Step by step on a DUF2089 protein: a minibinder and its mutations

The target is a bacterial DUF2089 domain-containing protein, from a family named for a domain of unknown function. The binder is a small three-helix protein of 76 residues.

Target sequence: MATRTQPTQHTPPSACPTCHAPLSVSGLHCDRCDTEVRGHFRHCEFCALDDSQRDLLRVFLAARGNTKELERHLGVSYPTARARLDELLTALGVATTPPVDRQTRRRQLLDAVARGDVDVDDAMAELTQGAGG
Starting binder sequence: SNYAVEIIKYIVRESKGDLRRLLKDVKDPEERKRIIRLVVHAYLQDYGFDFSLYSREQINEMIDDNIEEIEEIVNQ

Predicted structure:
């Protein structure tokens, strides 16, 4: 059915309302010339973010990664701003709070470098050779 | 890209204690960069960063290109 007026555009769902699997994009429409493009298109890596996460990402990029600017914009403390950023990075599949045993290995490696027991270049080589880390 | 650079800056803030400790008496700018690369990579790896998105070499290039801003963050 053709629309009679210009309705408010909605953010499309990212998950199937029936089975909750991720949705893909099968078509695009040009409002200027009515061209339709059919295909099998993936969402970009940001498409899974909810609205609040998108707002946080925009503020973070506008602040150029400056956490103090982010704190000021959000009106929250540094630990709160950091927690929000951790959640965003997790949603993007980038970073999570590491498990305690991985933190222990990192701490041991960096402590050895600080003591001069391991050269920086050797520590880097060890780090990059450890698959899964 | 600006996306990866922002993640690197976030990681620099997360690792600031270790960075300040390891850089405390290091004055040679090239040695400082090597330490920053090491610490950033160690934290990215611990945080589960997907190096198929950006290679380790690309991460190093972004660190080098933004070293002045990174040093500013470390000193805050």
């Amino acid at each position: 059915m053709a629309t009679r007026t210009q309705p408010t555009q909605h953010t499309p769902p990212s998950a199937c309302p029936t089975c909750h699997a991720p949705l893909s994009v099968s078509g695009l429409h040009c409002d200027r010339c009515d061209t339709e493009v059919r295909g099998h298109f993936r969402h970009c890596e940001f498409c899974a973010l909810d609205d609040s996460q998108r707002d946080l990402l925009r503020v973070f990029l506008a602040a150029r990664g400056n956490t103090k600017e982010l704190e000021r914009h959000l009106g929250v403390s540094y630990p709160t701003a950091r927690a929000r950023l951790d959640e965003l990075l997790t949603a993007l599949g980038v970073a999570t709070t590491p498990p305690v045993d991985r933190q222990t290995r990192r701490r041991q490696l960096l402590d050895a470098v600080a003591r001069g027991d391991v050269d920086v270049d050797d520590a880097m080589a060890e780090l990059t050779q450890g698959a899964g880390g | 890209s600006n996306y990866a650079v922002e993640i690197i800056k976030y990681i620099v803030r997360e690792s600031k204690g270790d960075l300040r400790r390891l850089l405390k008496d290091v004055k040679d700018p090239e040695e400082r960069k090597r330490i920053i690369r090491l610490v950033v990579h160690a934290y990215l790896q611990d945080y589960g960063f997907d190096f198929s998105l950006y290679s380790r070499e690309q991460i190093n290039e972004m660190i080098d290109d933004n070293i002045e801003e990174i040093e500013e963050i470390v000193n805050q």

No laboratory measurements stand behind this account: the structures and the binding outcomes alike are computed predictions.

In the starting model, helix 2 of the binder lies over a stretch of target helices. Greasy target residues (Leu110, Val113, Val120, Ala123, Met124, Leu127) form its middle, and two positively charged ones, Arg102 and Arg106, sit at one side. The binder's Leu38 faces the greasy part, while its Tyr43 and Asp46 face the arginines. Helix 1 touches Val113, Ala114 and Asp111, and also reaches a separate target region around Phe60, Leu61 and Arg64. Helix 3 adds a contact with Thr128. Each step below mutates the running best, which at first is the starting binder.

Step 1. Q: Leu53 lies in a binder loop and has no lasting contact with the target. Does L53I confer improved recognition of the target?
A: No; predicted recognition is unaffected, and the running best stays as it was. Ile53 doesn't touch the target either. One greasy side chain replaces another of similar size, away from the interface, which probably explains the small effect.

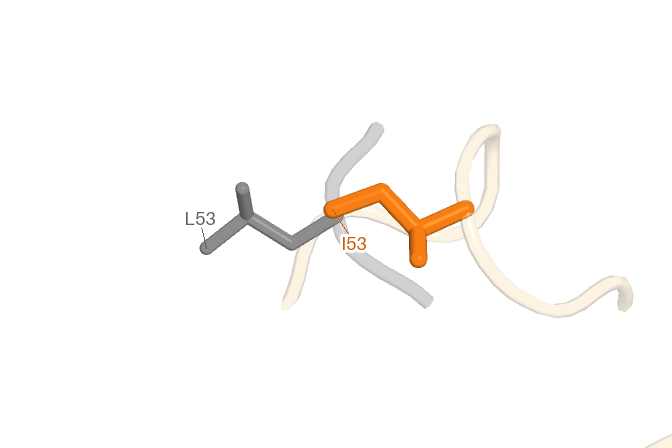
Close-up of L53I, with the old side chain in gray and the new one in orange; no target residue is near enough to be drawn. These views use one predicted model apiece and draw its polar contacts as dashes; some don't hold up in repeat predictions, and the text doesn't count them.

Step 2. Q: On helix 2, Tyr43 hydrogen-bonds to the target's Arg106 and lies against it. Asp46 forms a salt bridge with Arg106, touches Pro98 and Arg102, and hydrogen-bonds to Arg102 through its backbone. Phe49, in the loop beyond, rests on Val94. Is binding to the target preserved in the Y43Q/D46F/F49L variant?
A: No, it's predicted to be reduced, so the mutations are dropped. The model can't place this variant reliably, so its new contacts can't be read. Phe46 has no charge to offer the arginines, which may contribute, but the three mutations can't be separated.

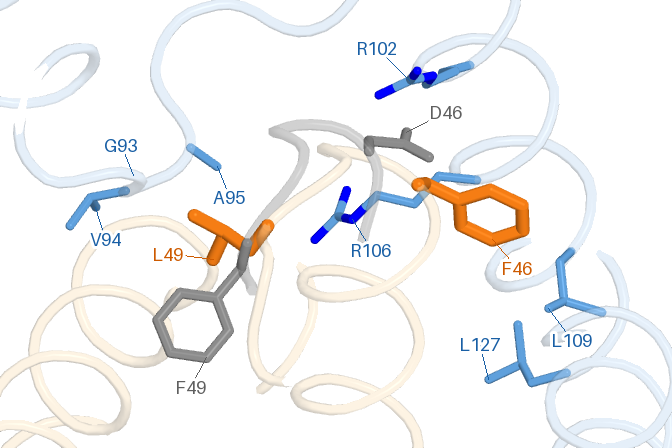
Close-up of D46F and F49L, with target residues including Val94, Arg102, Arg106 and Leu127.

Step 3. Q: Glu6 on helix 1 sits against the target's Phe60, Leu61 and Arg64, and its side chain hydrogen-bonds to the backbone of Gly65. When comparing with the running best, could you kindly tell me if the E6R version has improved binding to the target?
A: No, predicted binding is on a par, and the running best is unchanged. Arg6 makes no lasting contact, and the binder shifts in its modelled position. Like charges probably keep Arg6 from settling beside Arg64. Since the ranking holds, Glu6's contacts seem to matter little.

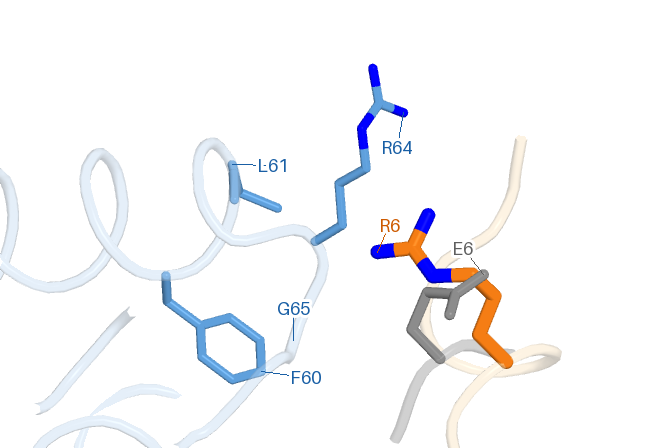
Close-up of E6R, with target residues Phe60, Leu61, Arg64 and Gly65.

Step 4. Q: Lys9 on helix 1 lies near the like-charged Arg64. On helix 2, Gln45 touches Leu127 and Gly133 and hydrogen-bonds to the backbone of Leu127, while Tyr47 lies against Ala95, Thr96 and Pro98 and pairs with Thr96 through hydrogen bonds. Arg56 on helix 3 rests on Thr128. Does K9L/Q45V/Y47E/R56F confer improved recognition of the target?
A: Yes, recognition is predicted to improve, and all four mutations are carried forward. The binder shifts again. Val45 stays against Leu127, Phe56 stays on Thr128, Glu47 only grazes Arg82, and Leu9 touches nothing lasting. Greasy side chains at 45 and 56 plausibly suit this side of the target, but nothing here shows which mutation helps.

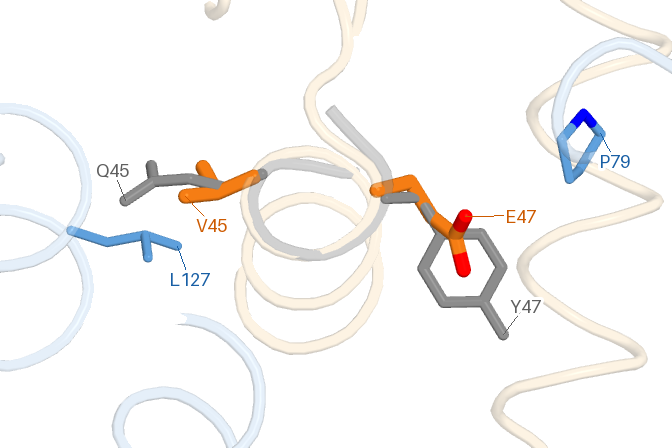
Close-up of Y47E and Q45V, with target residues Pro79 and Leu127.

Step 5. Q: In the new running best, Glu6 has no lasting contact and Ile7 lies against the target's Tyr78. Asp46 has a salt bridge with Arg106, a side-chain hydrogen bond to the backbone of Gln103 and a backbone hydrogen bond to Arg102. Is binding to the target preserved in the E6R/I7K/D46S variant?
A: Preserved and, by prediction, improved; the three mutations join the running best. Ser46 keeps the backbone bond to Arg102 and hydrogen-bonds to Arg106, but the salt bridge is gone. Arg6 and Lys7 make no lasting contact. The design loses contacts yet ranks better, and the contacts don't explain why.

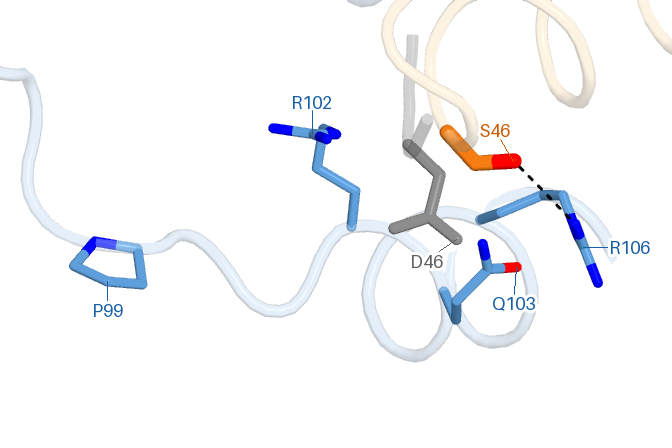
Close-up of D46S, with target residues Pro99, Arg102, Gln103 and Arg106.

Step 6. Q: Leu22 on helix 1 rests on Val113 and Ala114. On helix 2, Leu38 is surrounded by Leu110, Val113, Val120, Ala123 and Met124, and Ala42 touches Leu110 and Leu127. Leu53 still contacts nothing. When comparing with the running best, could you kindly tell me if the L22Y/L38Q/A42Q/L53I version has improved binding to the target?
A: No, binding is predicted to decline sharply, and the mutations are set aside. No trustworthy placement emerges, so there are no new contacts to describe. Putting polar glutamines among greasy target residues is a likely problem, though four mutations share the result.

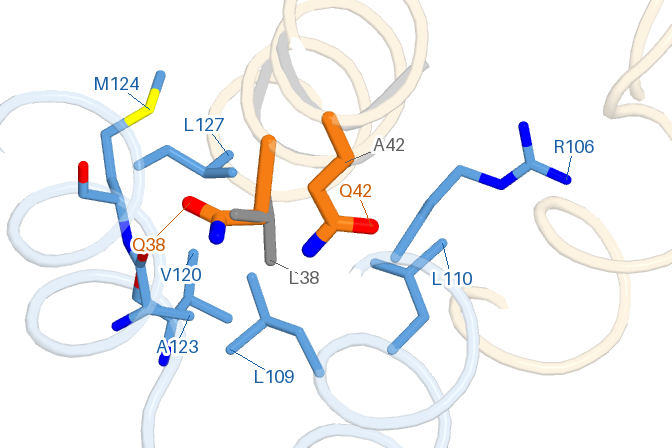
Close-up of L38Q and A42Q, with target residues including Leu110, Val120, Met124 and Leu127.

Step 7. Q: On helix 2, Arg37 just grazes Met124, and Ser46 bonds to Arg102 and Arg106 as before. Phe56 on helix 3 now lies against Met124, Leu127 and Thr128. Does R37Y/S46N/F56K confer improved recognition of the target?
A: No, recognition is predicted to worsen, and the running best stands. Tyr37 still only skims Met124. Asn46 keeps the backbone bond to Arg102 but hydrogen-bonds to the backbone of Gln103 in place of Arg106. Lys56 keeps only Thr128. A charged lysine probably suits Met124 and Leu127 less well than phenylalanine, but the mutations were not tested apart.

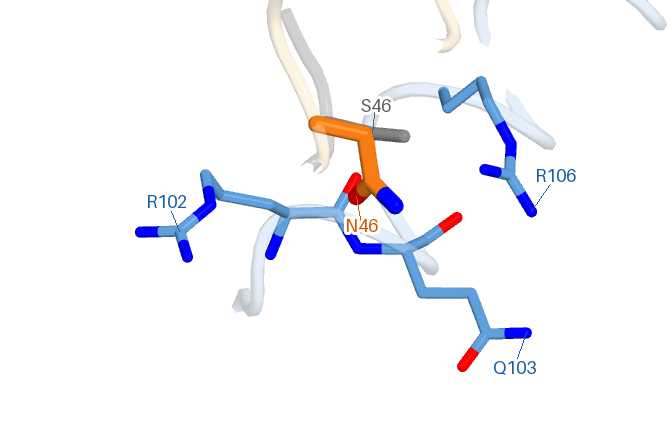
Close-up of S46N, with target residues Arg102, Gln103 and Arg106.

Step 8. Q: His41 on helix 2 rests on the target's Met124. Is binding to the target preserved in the H41N variant?
A: Preserved and, by prediction, improved; Asn41 becomes part of the running best. It still rests on Met124. Nearby, Ser46 gains contact with Pro98 while Ala42 loses Leu110. These changes are too small to account for the gain.

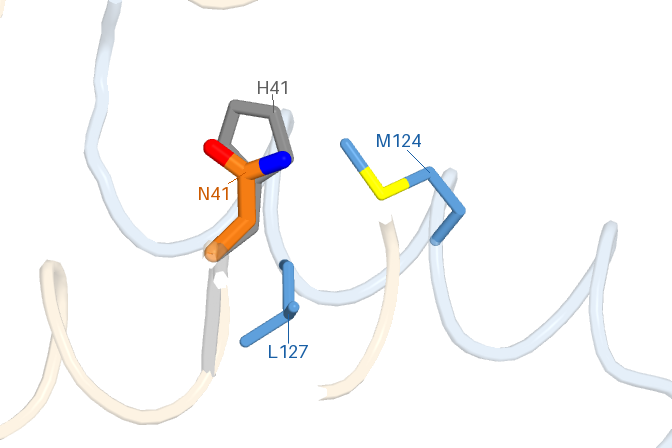
Close-up of H41N, with target residues Met124 and Leu127.

Step 9. Q: Arg6 has no lasting contact, Leu38 keeps its greasy surroundings, and Tyr43 lies against Arg106. Phe56 now meets Met124, Thr128 and Ala131. When comparing with the running best, could you kindly tell me if the R6V/L38V/Y43E/F56D version has improved binding to the target?
A: No, binding is predicted to decline by a large margin, and nothing is carried forward. The modelled position is too uncertain to interpret. Asp56 would set a charge where an aromatic ring met mostly greasy residues, a plausible cost, but the blame can't be divided among the four.

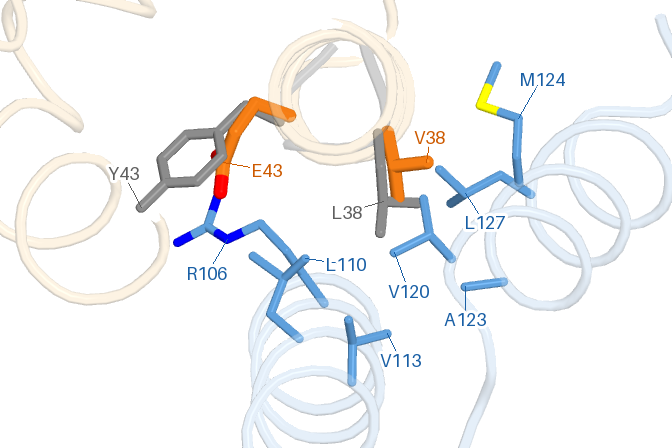
Close-up of L38V and Y43E, with target residues including Arg106, Leu110, Val120 and Met124.

Step 10. Q: Asp18 on helix 1 touches Leu110. Leu38, Tyr43 and Phe56 have the same partners as in the previous step. Does D18Y/L38I/Y43F/F56L confer improved recognition of the target?
A: No, recognition is predicted to be far worse, and the running best is kept. Again the model settles on no dependable placement. Positions 38, 43 and 56 all stay greasy or aromatic here, so greasiness alone may not be enough; size and shape may count too. Which mutation does the harm is unknown.

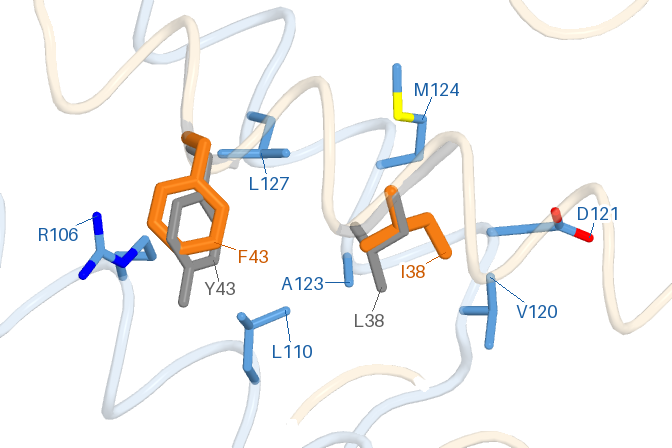
Close-up of L38I and Y43F, with target residues including Arg106, Leu110, Val120 and Met124.

Step 11. Q: Arg6 and Lys7 on helix 1 and Asn75 on helix 3 have no lasting contact. Ser46 touches Pro98, Arg102 and Arg106, with hydrogen bonds to both arginines. Is binding to the target preserved in the R6E/K7I/S46D/N75A variant?
A: No, it's predicted to be reduced, and the mutations are not kept. Asp46 regains the salt bridge with Arg106 and the bond to the backbone of Gln103, and Ile7 returns to Tyr78. Glu6 and Ala75 touch nothing lasting. The contacts look richer but the ranking falls, so they don't explain the result. It does agree with step 5, where the opposite changes at 6, 7 and 46 came with a gain.

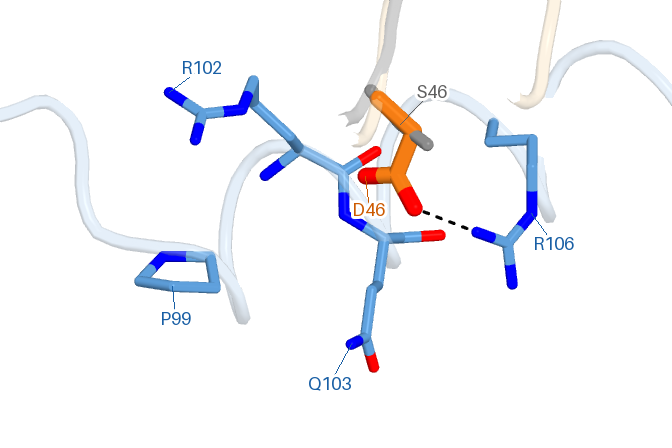
Close-up of S46D, with target residues Pro99, Arg102, Gln103 and Arg106.

Step 12. Q: Arg21 on helix 1 forms a salt bridge with the target's Asp111. When comparing with the running best, could you kindly tell me if the R21A version has improved binding to the target?
A: No, predicted binding is on a par, and Arg21 stays. Ala21 makes no lasting contact, but the binder's Asp18 gains a salt bridge with Arg107. That new charge pair may make up for the lost one.

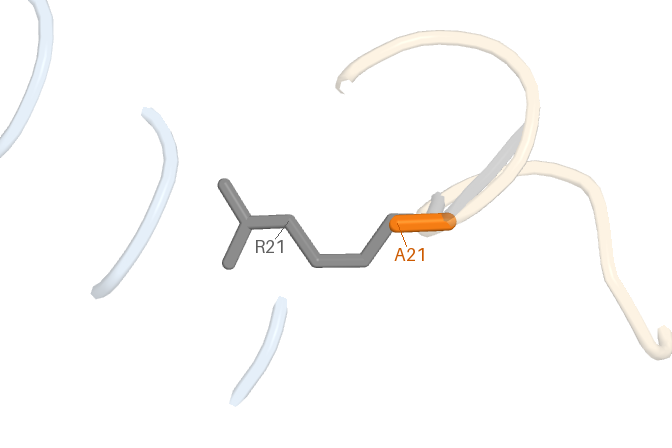
Close-up of R21A; no target residue is near enough to be drawn.

Step 13. Q: On helix 2, Arg34 grazes Val120 and Asp121, Leu38 fills its greasy site, and Ala42 touches Leu127. Phe56 rests on Met124, Thr128 and Ala131. Does R34K/L38P/A42S/F56W confer improved recognition of the target?
A: No, recognition is predicted to worsen greatly, and the running best remains. The variant's position is left unresolved. Proline fits poorly within a helix, so Pro38 is a reasonable suspect, but the other three mutations can't be cleared.

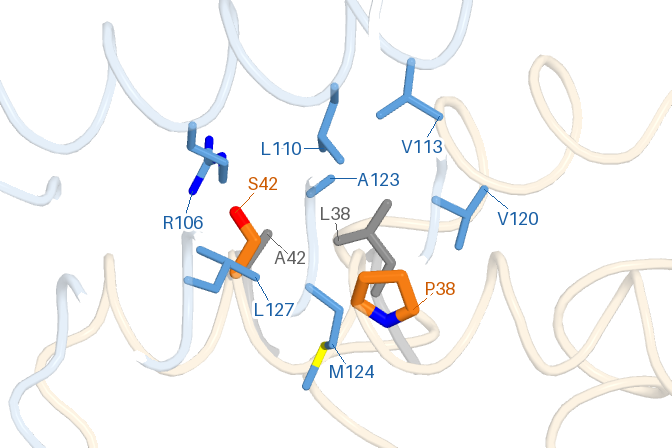
Close-up of L38P and A42S, with target residues including Leu110, Val120, Met124 and Leu127.

Step 14. Q: Leu22 on helix 1 rests on Val113 and Ala114. Is binding to the target preserved in the L22Y variant?
A: No, it's predicted to be reduced, and Leu22 is retained. Tyr22 hydrogen-bonds to the backbone of Leu110 and touches Leu110 and Ala114, but Val113 is lost. The larger, more polar side chain probably suits this greasy spot less well, even with an added hydrogen bond. Here a single mutation carries the whole effect.

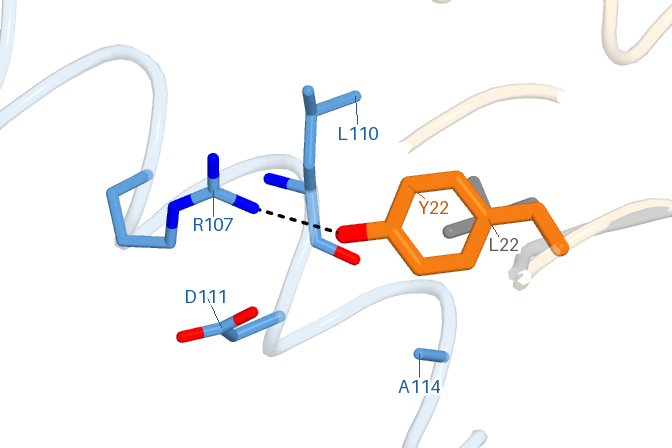
Close-up of L22Y, with target residues Arg107, Leu110, Asp111 and Ala114.

Step 15. Q: Arg21 still holds its salt bridge with Asp111. When comparing with the running best, could you kindly tell me if the R21H version has improved binding to the target?
A: No, binding is predicted to be level, and the running best is unchanged. His21 merely brushes Ala114, and Asp18 again pairs with Arg107. As with alanine, the salt bridge at 21 appears dispensable, perhaps because Asp18 compensates.

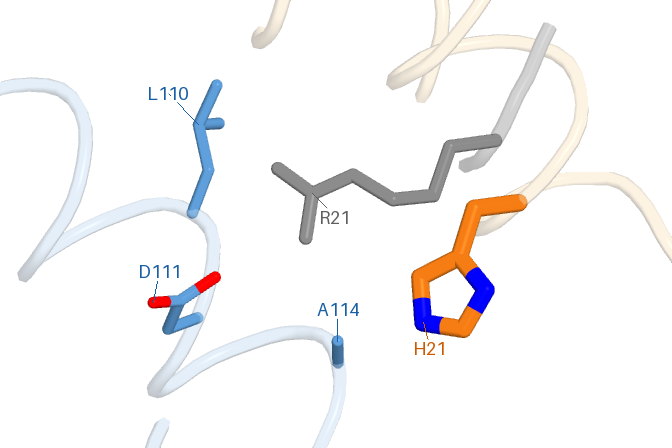
Close-up of R21H, with target residues Leu110, Asp111 and Ala114.

Step 16. Q: Ser46 sits against Pro98, Arg102 and Arg106 and hydrogen-bonds to both arginines. Does S46W confer improved recognition of the target?
A: No, recognition is predicted to be far worse, and Ser46 stays. Trp46 still lies against both arginines, but the hydrogen bonds and the Pro98 contact disappear and the binder shifts. The likely reason is size: tryptophan is much bulkier than serine.

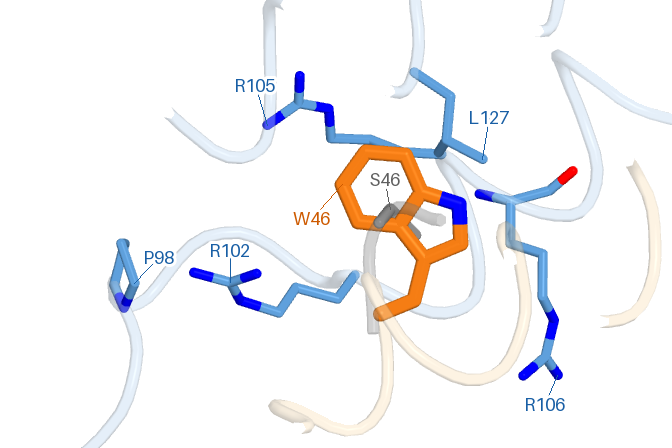
Close-up of S46W, with target residues including Pro98, Arg102, Arg106 and Leu127.

Step 17. Q: Asn41 on helix 2 rests on Met124. Is binding to the target preserved in the N41S variant?
A: Yes, essentially preserved by prediction, with no gain, so Asn41 stays. Ser41 also rests on Met124. Both side chains are small and polar, which may be why they are interchangeable here.

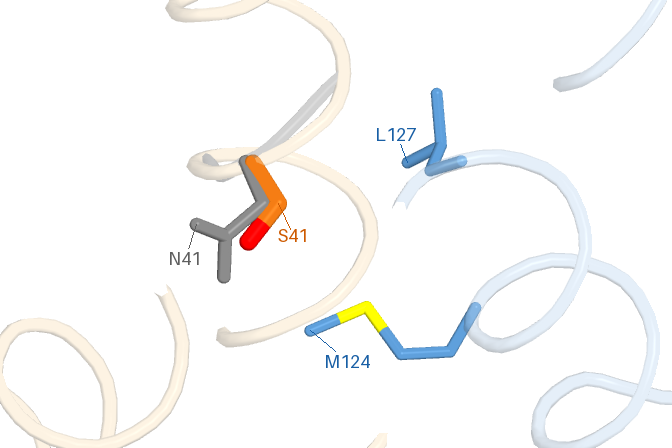
Close-up of N41S, with target residues Met124 and Leu127.

Step 18. Q: Arg6 on helix 1 has no lasting contact with the target. When comparing with the running best, could you kindly tell me if the R6K version has improved binding to the target?
A: No, predicted binding is on a par, and Arg6 is kept. Lys6 has the same charge and also touches nothing lasting, which fits the lack of effect. The binder's Tyr3 gains a hydrogen bond to Asp86, with no visible benefit.

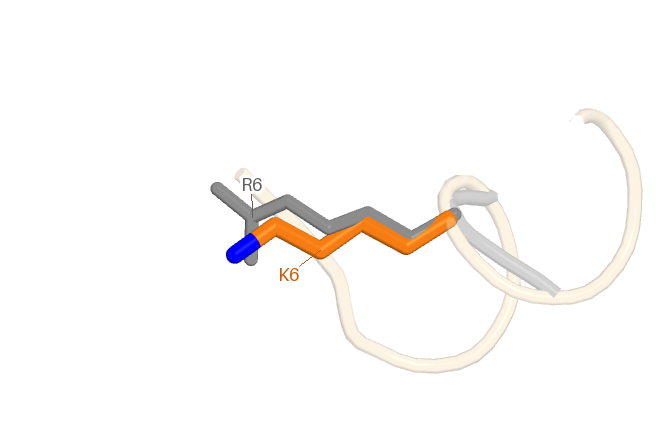
Close-up of R6K; no target residue is near enough to be drawn.

The overall best is therefore the design from step 8, which carries E6R/I7K/K9L/H41N/Q45V/D46S/Y47E/R56F. It is predicted to bind far better than the starting binder.

Final binder sequence: SNYAVRKILYIVRESKGDLRRLLKDVKDPEERKRIIRLVVNAYLVSEGFDFSLYSFEQINEMIDDNIEEIEEIVNQ

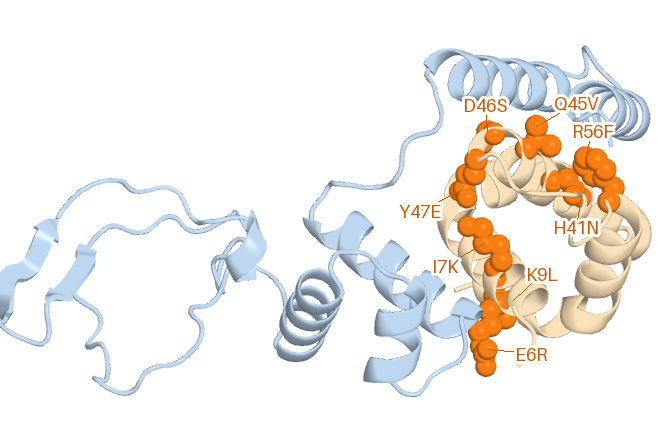
The whole final complex, with the target in pale blue, the binder in pale orange and the side chains that differ from the start as orange spheres.

What this target wants from a binder

The predictions favor a greasy core with small side chains beside the arginines. On the binder, Leu38 is the center, set among Leu110, Val113, Val120, Ala123 and Met124. Glutamine, valine, isoleucine and proline at 38 all appeared in variants that did far worse, though always alongside other mutations. Leu22 supports this core against Val113 and Ala114, and tyrosine there is predicted to be worse on its own.

At 56, phenylalanine over Met124, Thr128 and Ala131 is favored. It arrived with a gain, and lysine, aspartate, leucine and tryptophan all came with losses, but never alone. Val45 on Leu127, Ala42 on Leu127 and Tyr43 on Arg106 complete the patch, and their separate worth is untested.

Beside Arg102 and Arg106, position 46 favors serine. Tryptophan alone is strongly disfavored, and aspartate fared worse in company despite its salt bridge. At 41, a small polar residue, asparagine or serine, is favored over histidine. Positions 6 and 21 look tolerant.

The predictions advise against bulk at 46, and more tentatively against polar or charged side chains facing the greasy core. They also caution against judging a design by its contacts alone: an added salt bridge or hydrogen bond did not reliably come with better predicted binding.